Nanobody substitutions at a helix and strand surface of a RelE/StbE family toxin

This site asks a binder to cover nonpolar side chains while accommodating the charges around them: leucines and isoleucines lie among lysines, glutamates and an arginine, across helices and an adjoining strand. The target is a type II toxin-antitoxin system mRNA interferase toxin of the RelE/StbE family from Peptoniphilaceae, and the binder is a 123-residue nanobody.

Target sequence: MRVIYSEKSLKSLKKLDKPIQKMIIHYMEKVGQLEEPRARGKALSANLRGFWRYRVSNYRIICEIDDDKLIICVVEVDHRKNIYKC

Starting nanobody: EVQLVESGGGLVQPGGSLRLSCAASGFNFDNYNSSWVRQAPGKGLEWVATIMAVLGITDYVDSVKGRFTISRDNAKKSLYLQMNSLRAEDTAVYYCAAIDRHIFTSNGNFDYRGQGTLVTVSS

Predicted complex (target, then binder):
Amino acid sequence: MRVIYSEKSLKSLKKLDKPIQKMIIHYMEKVGQLEEPRARGKALSANLRGFWRYRVSNYRIICEIDDDKLIICVVEVDHRKNIYKC
Amino acid sequence: EVQLVESGGGLVQPGGSLRLSCAASGFNFDNYNSSWVRQAPGKGLEWVATIMAVLGITDYVDSVKGRFTISRDNAKKSLYLQMNSLRAEDTAVYYCAAIDRHIFTSNGNFDYRGQGTLVTVSS
Repeated sequence: MRVIYSEKSLKSLKKLDKPIQKMIIHYMEKVGQLEEPRARGKALSANLRGFWRYRVSNYRIICEIDDDKLIICVVEVDHRKNIYKC
Repeated sequence: EVQLVESGGGLVQPGGSLRLSCAASGFNFDNYNSSWVRQAPGKGLEWVATIMAVLGITDYVDSVKGRFTISRDNAKKSLYLQMNSLRAEDTAVYYCAAIDRHIFTSNGNFDYRGQGTLVTVSS
């Protein structure tokens, strides 16, 4: 599948250190080359139903997957510590 | 009309250097990620390097890391590849390629690709 980055995700990535940007981009490219890209991800629920999440280091990568167009759209990139509230 | 025109190829000895250029026209260069891909005789296309328009990040196939440098000049709408410490295995036709700035790819599915410039590394 082809990996597409939304404007929001590109802006988020631009704020990260360059090695982290490379790591995320390379990871998602490998995901797009898998026969089953969903196998390495997790389907999200509630207000994010229909989205998929991948983890790279301390970051979450939120995607939409379009099987008809063979596209994985990265819609959000977040730092993991801001998400874990226990 | 979209055009990508490569130049700078030629015959060079092992250990030598070449600088490839690509002139882009007919599209908004700033809205596209730029790549070099190559095709060795009898082989498929191999991705060599990418420079992203928005992030400015560069990346390279492992076999050329430390030897090749990709760069772009938005004012001149040009892409470059500085190739140092050339090896016989670098012999290929080198293509300039462009893809929408939202898409990163290391394999073959670009929006635009030039006609190529031949690089021969031989004694």

All complexes are modelled, and the binding outcomes drawn from them are predictions, not measurements. Each candidate is made from, and compared with, the best design so far, called the template. Numbering is sequential along each chain and follows no antibody scheme.

Candidate 1. The predicted interaction between the target and the I99->Q variant suffers greatly. I99, in CDR3, only grazes target R2, yet the glutamine variant cannot be placed reliably on the target. So small a contact does not explain the loss; the isoleucine may instead support the shape of the loop.

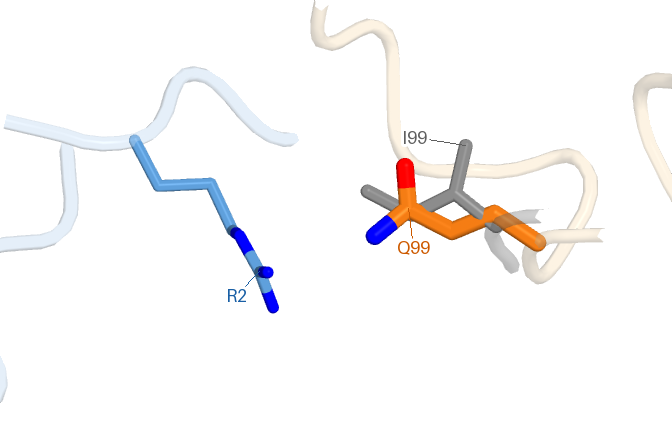
I99->Q near target R2, with the old side chain in gray, the new one in orange and the target's residues in blue. Each close-up shows one of several predicted models, with close polar atoms joined by dashes; the discussion ignores those that don't recur across predictions.

Candidate 2. Under I103->W, predicted affinity for the target goes down sharply. I103 of CDR3 rests against R2 and I4 on the target strand, and with tryptophan no dependable binding mode emerges. The indole is probably too bulky for this position.

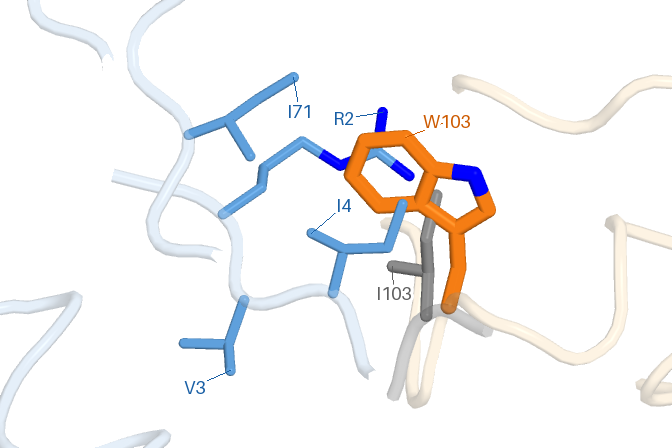
I103->W with target R2, V3, I4 and I71.

Candidate 3. Binding to the target after F110->W is predicted to be essentially unchanged. F110 of CDR3 brushes target R2, and the tryptophan makes no persistent target contact. This peripheral position appears to accept a larger ring without profiting from it, and the template keeps F110.

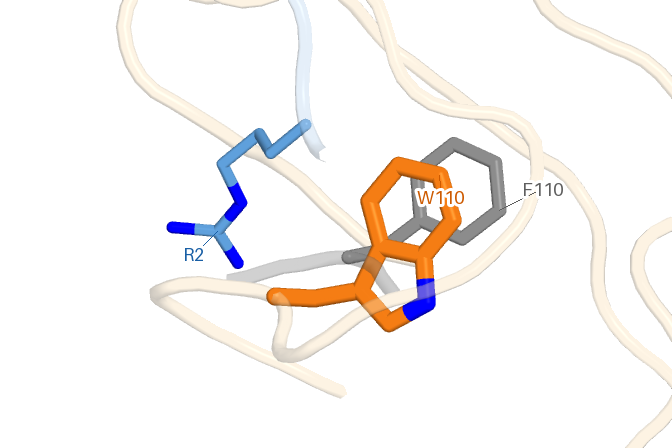
F110->W beside target R2.

Candidate 4. The expectation is that H102->Y greatly weakens binding. H102 of CDR3 forms a main-chain hydrogen bond with the backbone of target Y5, lies against Y5, S6 and L10, and hydrogen bonds to E7. The variant yields no convincing complex, perhaps because the longer phenol cannot fit while the two backbones stay paired.

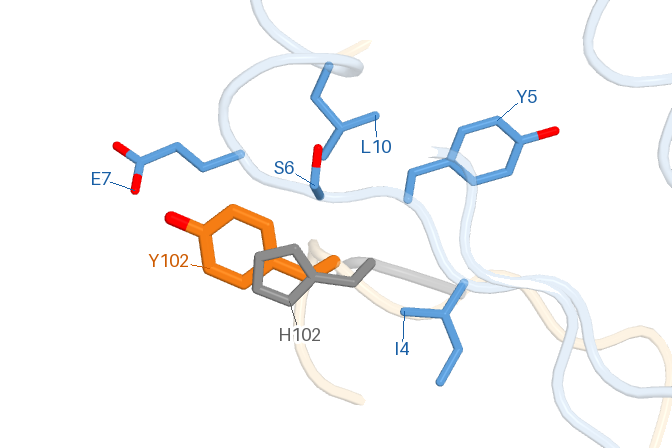
H102->Y among target I4, Y5, S6, E7 and L10.

Candidate 5. The modelled interaction between the target and the R101->K variant benefits. Arginine and lysine at this CDR3 position both form a salt bridge with target E7, so the contacts do not account for the gain. The compact ammonium group may suit the local geometry better than the broad guanidinium. K101 enters the template.

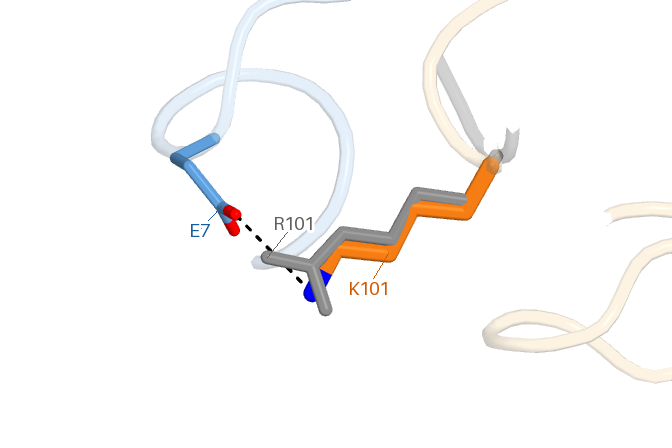
R101->K beside target E7.

Candidate 6. Under L55->H, computed affinity falls steeply. In the template, L55 of CDR2 nestles against L10, L13 and K14 of a target helix, and makes a backbone hydrogen bond to K18. The histidine variant has no reliable placement. A flat, polar ring is probably a poor match for two leucines and the aliphatic stem of a lysine.

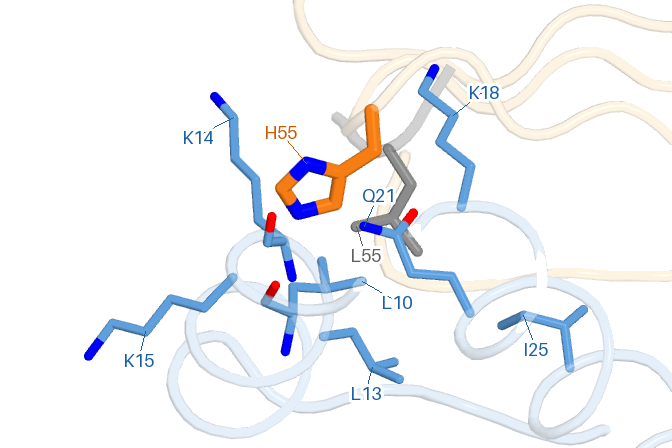
L55->H, superimposed on the template's pose, with target L10, L13, K14 and K18 among the residues drawn.

Candidate 7. Binding after I99->S is predicted to be reduced. The light touch on target R2 disappears, as does the backbone hydrogen bond from binder N109 to R2, although binder L55 gains contact with target I25. These changes at a distance fit the inference that I99 helps hold CDR3 in position, which neither serine nor glutamine seems to do as well.

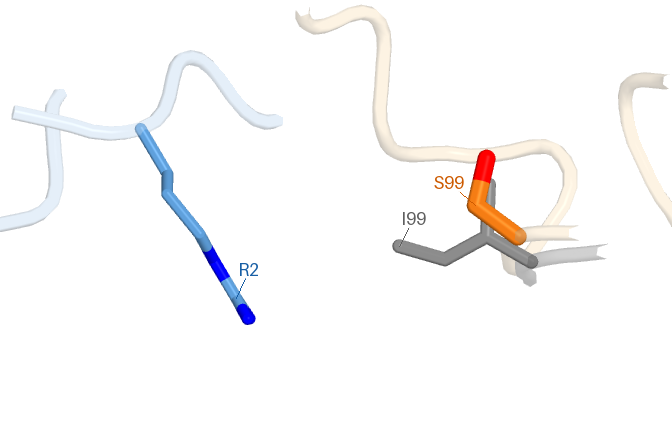
I99->S near target R2.

Candidate 8. The pair I57->S/I99->Y is expected to weaken binding severely. I57 of CDR2 normally lies against target Q21 and K22, while I99 skims R2; with both replaced, the complex is poorly defined. Serine offers less packing surface and tyrosine may distort CDR3, but their contributions cannot be separated.

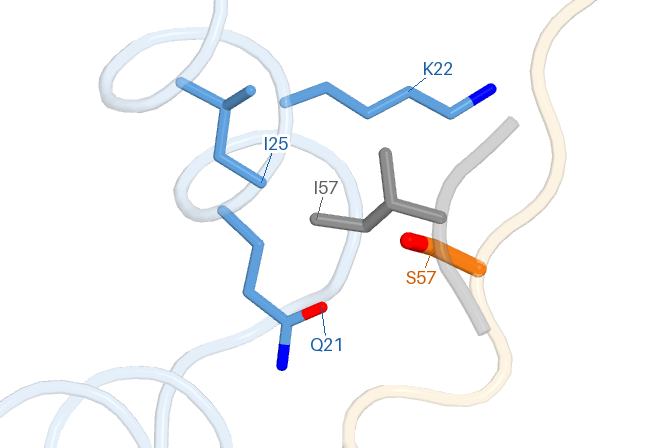
I57->S with target Q21, K22 and I25.

Candidate 9. The predicted interaction between the target and the I57->T variant suffers. Where isoleucine contacts target Q21 and K22, threonine contacts K22 and I25. It keeps the branched shape but is smaller and more polar, which suggests that this part of the helix rewards a larger nonpolar surface.

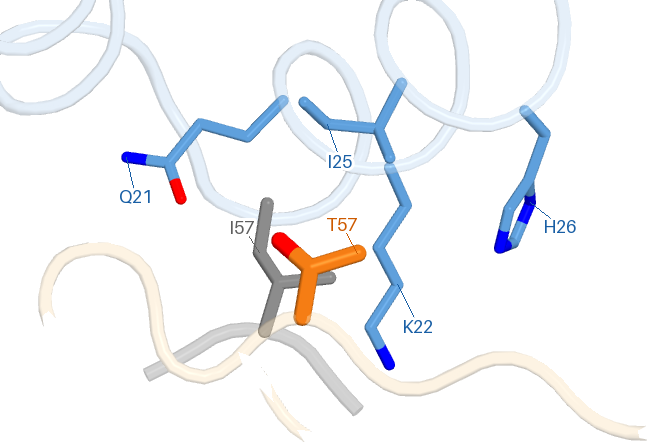
I57->T with target Q21, K22, I25 and H26.

Candidate 10. Under H102->V, modelled affinity drops markedly. The template's histidine pairs with the backbone of target Y5, sits against Y5, E7 and L10, and hydrogen bonds to E7, a bond the valine side chain cannot make. No trustworthy complex results. Since tyrosine also fares badly, both the size and the polarity of the imidazole probably matter.

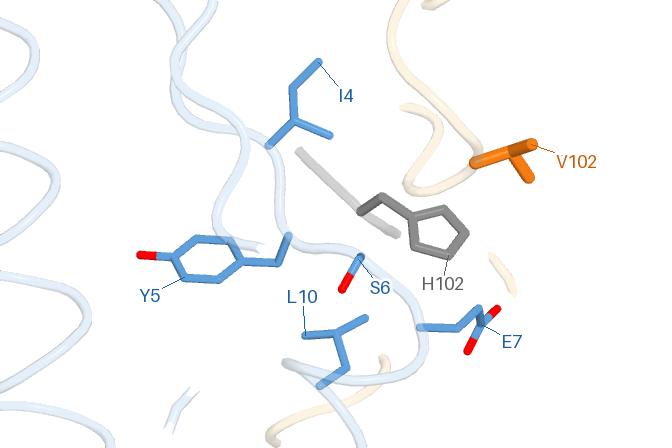
H102->V, superimposed on the template's pose, with target I4, Y5, S6, E7 and L10.

Candidate 11. Binding after V54->I/L55->E is predicted to be greatly reduced. In the template, V54 touches target L10 and L55 covers L10, L13 and K14; the variant finds no well-defined position. Placing a carboxylate against the leucines is plausibly costly despite the nearby lysines, though this pair alone does not isolate the cause.

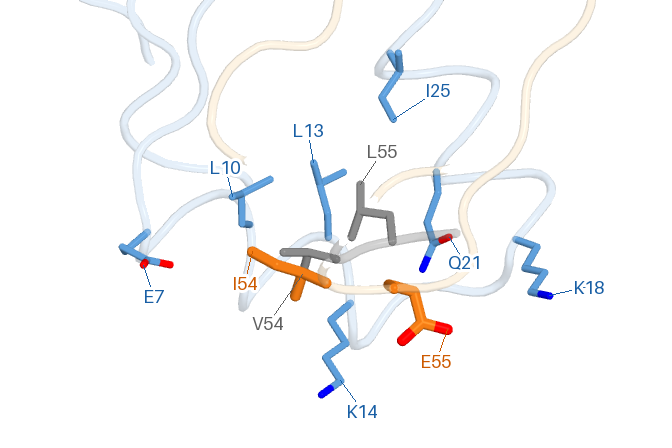
V54->I/L55->E with target residues including L10, L13, K14 and K18.

Candidate 12. The expectation is that F104->Y strengthens binding. Either ring at this CDR3 position lies against target I25 and E29. Elsewhere, binder L55 gains contact with target I25 and binder I103 loses contact with target I4. The hydroxyl may suit the partly polar surroundings, but no new hydrogen bond appears to explain the gain. Y104 is carried forward.

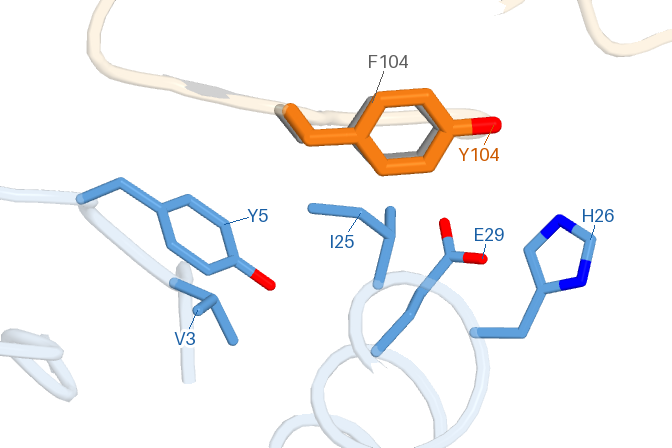
F104->Y among target V3, Y5, I25, H26 and E29.

Candidate 13. The computed interaction between the target and the Y104->F/N107->Y variant suffers. Position 104 keeps its contacts with target I25 and E29, Y107 settles against target Q33, which asparagine scarcely reaches, and binder I103 regains target I4. Added contact therefore need not mean a better design. Undoing the previous substitution may be enough to explain the decline, leaving the effect of Y107 uncertain.

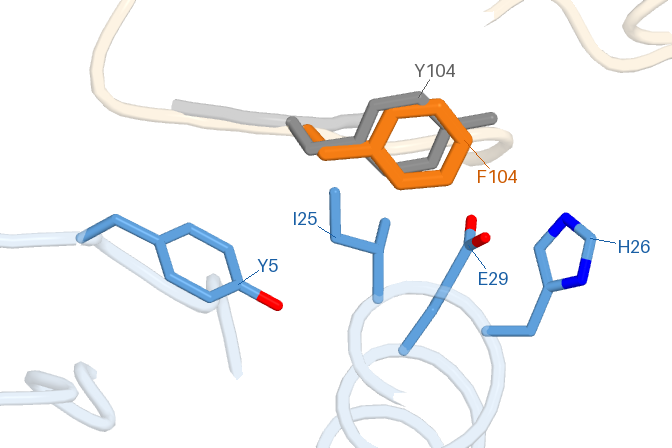
Y104->F with target Y5, I25, H26 and E29.

Candidate 14. Under I57->W/S106->T, predicted affinity goes up. Isoleucine reaches only target Q21 and K22, whereas W57 spreads over K18, Q21, K22 and I25 and hydrogen bonds to Q21. T106 retains both of serine's hydrogen bonds to target E29 and adds packing against it. Binder I103 and Y104 gain contact with target I4 and H26, respectively, while binder M52 and L55 lose their packing against I25, and D59 against H26. A broad indole plausibly suits the lysine stems, and the extra methyl may help at E29, but neither substitution can be credited alone. Both enter the template.

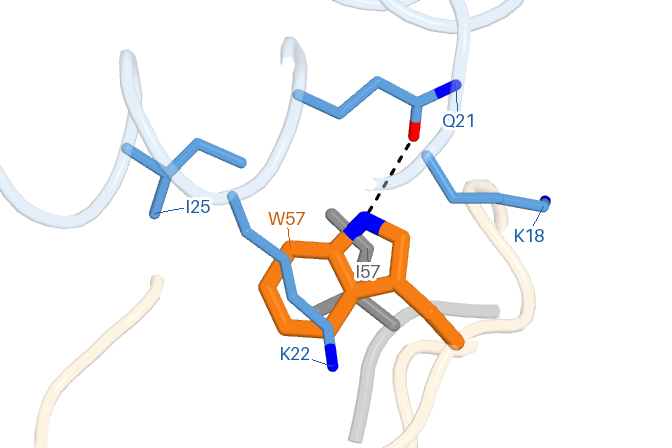
I57->W with target K18, Q21, K22 and I25.

Candidate 15. Binding after D59->T/K101->F is predicted to be much reduced. At position 59 in CDR2, a hydrogen bond to target H26 gives way to simple packing. At 101, the salt bridge with target E7 is replaced by a phenyl ring lying against E7 and L10. Packing apparently does not repay the lost polar interactions, although the share of each is unknown.

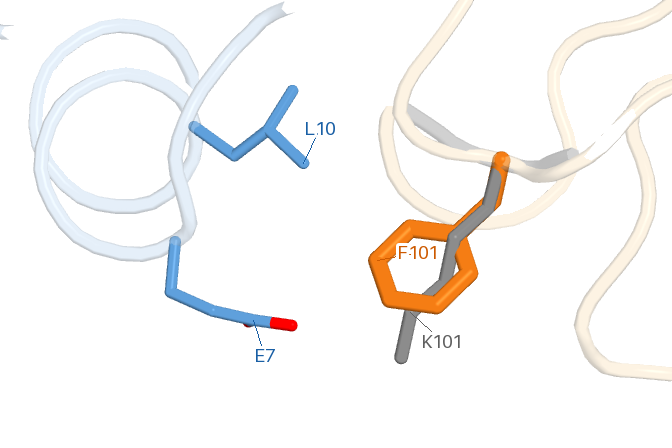
K101->F beside target E7 and L10.

Candidate 16. The pair L55->I/T105->N is expected to weaken binding greatly. I55 keeps target L13 and K14 but trades L10 for Q21, while position 105 remains at the fringe of target E29. Binder W57 gains target H26 but loses K18 and Q21, including the hydrogen bond, and binder K65 comes close to the like charge of target K22. The altered branching at 55 may displace CDR2, though an effect of N105 is not excluded.

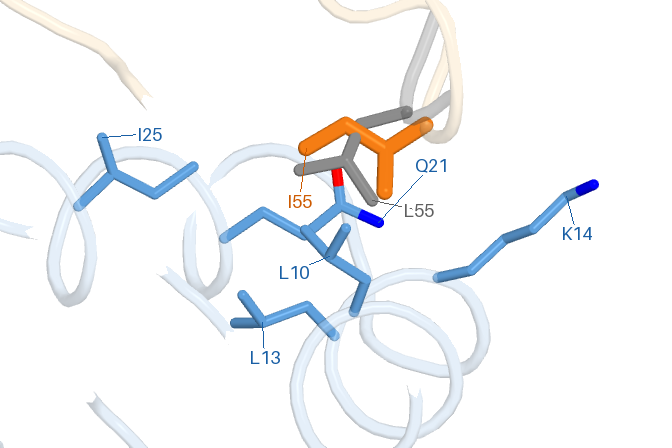
L55->I with target L10, L13, K14, Q21 and I25.

Candidate 17. The predicted interaction between the target and the V54->I variant is largely unaffected. In this template V54 only grazes target L10 and K14; isoleucine meets L10 more fully, to no evident advantage, and V54 stays. This tolerance points to L55->E as the main liability in candidate 11, although the templates differ.

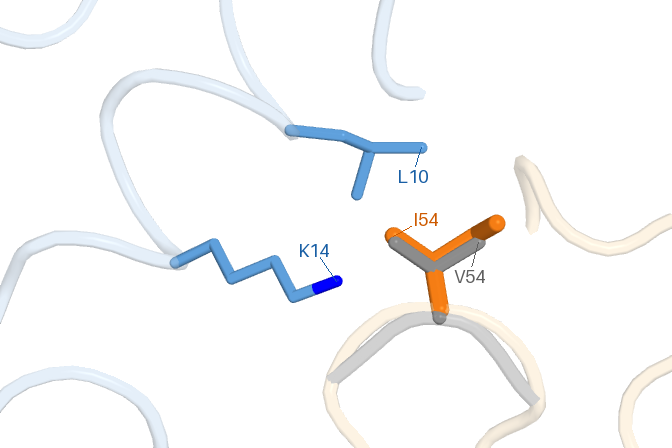
V54->I beside target L10 and K14.

The best design overall is candidate 14, which carries I57->W/R101->K/F104->Y/S106->T. It is predicted to bind far better than the starting nanobody, and its interface is modelled with confidence.

Final nanobody: EVQLVESGGGLVQPGGSLRLSCAASGFNFDNYNSSWVRQAPGKGLEWVATIMAVLGWTDYVDSVKGRFTISRDNAKKSLYLQMNSLRAEDTAVYYCAAIDKHIYTTNGNFDYRGQGTLVTVSS

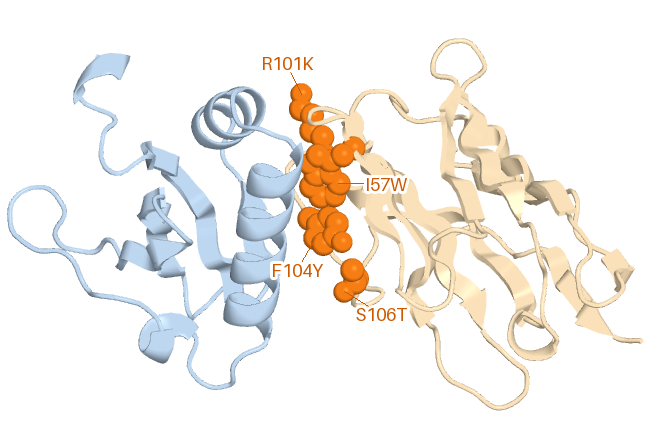
The whole final complex, with the target in pale blue, the binder in pale orange and the side chains that differ from the start as orange spheres.

The predictions favor a binder that covers the target helices with CDR2 and engages the strand and nearby glutamates with CDR3. In CDR2, they favor leucine at 55 against target L10, L13 and K14, and a large, mostly nonpolar residue at 57, where tryptophan spans K18 to I25. Hydrogen bonds from the binder's T58 backbone to target K22 and from D59 to target H26 border this patch.

In CDR3, they favor lysine at 101 opposite target E7, histidine at 102 against Y5 and E7, isoleucine at 103 over R2 and I4, tyrosine at 104 over I25, H26 and E29, and a small hydroxyl-bearing residue at 106 beside E29. Target R2 is further held by the binder's N109 backbone and a salt bridge from D111. Binder I99 is best retained despite its minimal contact, whereas modest enlargement at 54 or 110 makes little difference. The predictions disfavor polar residues at 55 or 99, small polar ones at 57, tyrosine or valine at 102, a bulky ring at 103, and giving up the polar pairings at 59 and 101 together for packing alone.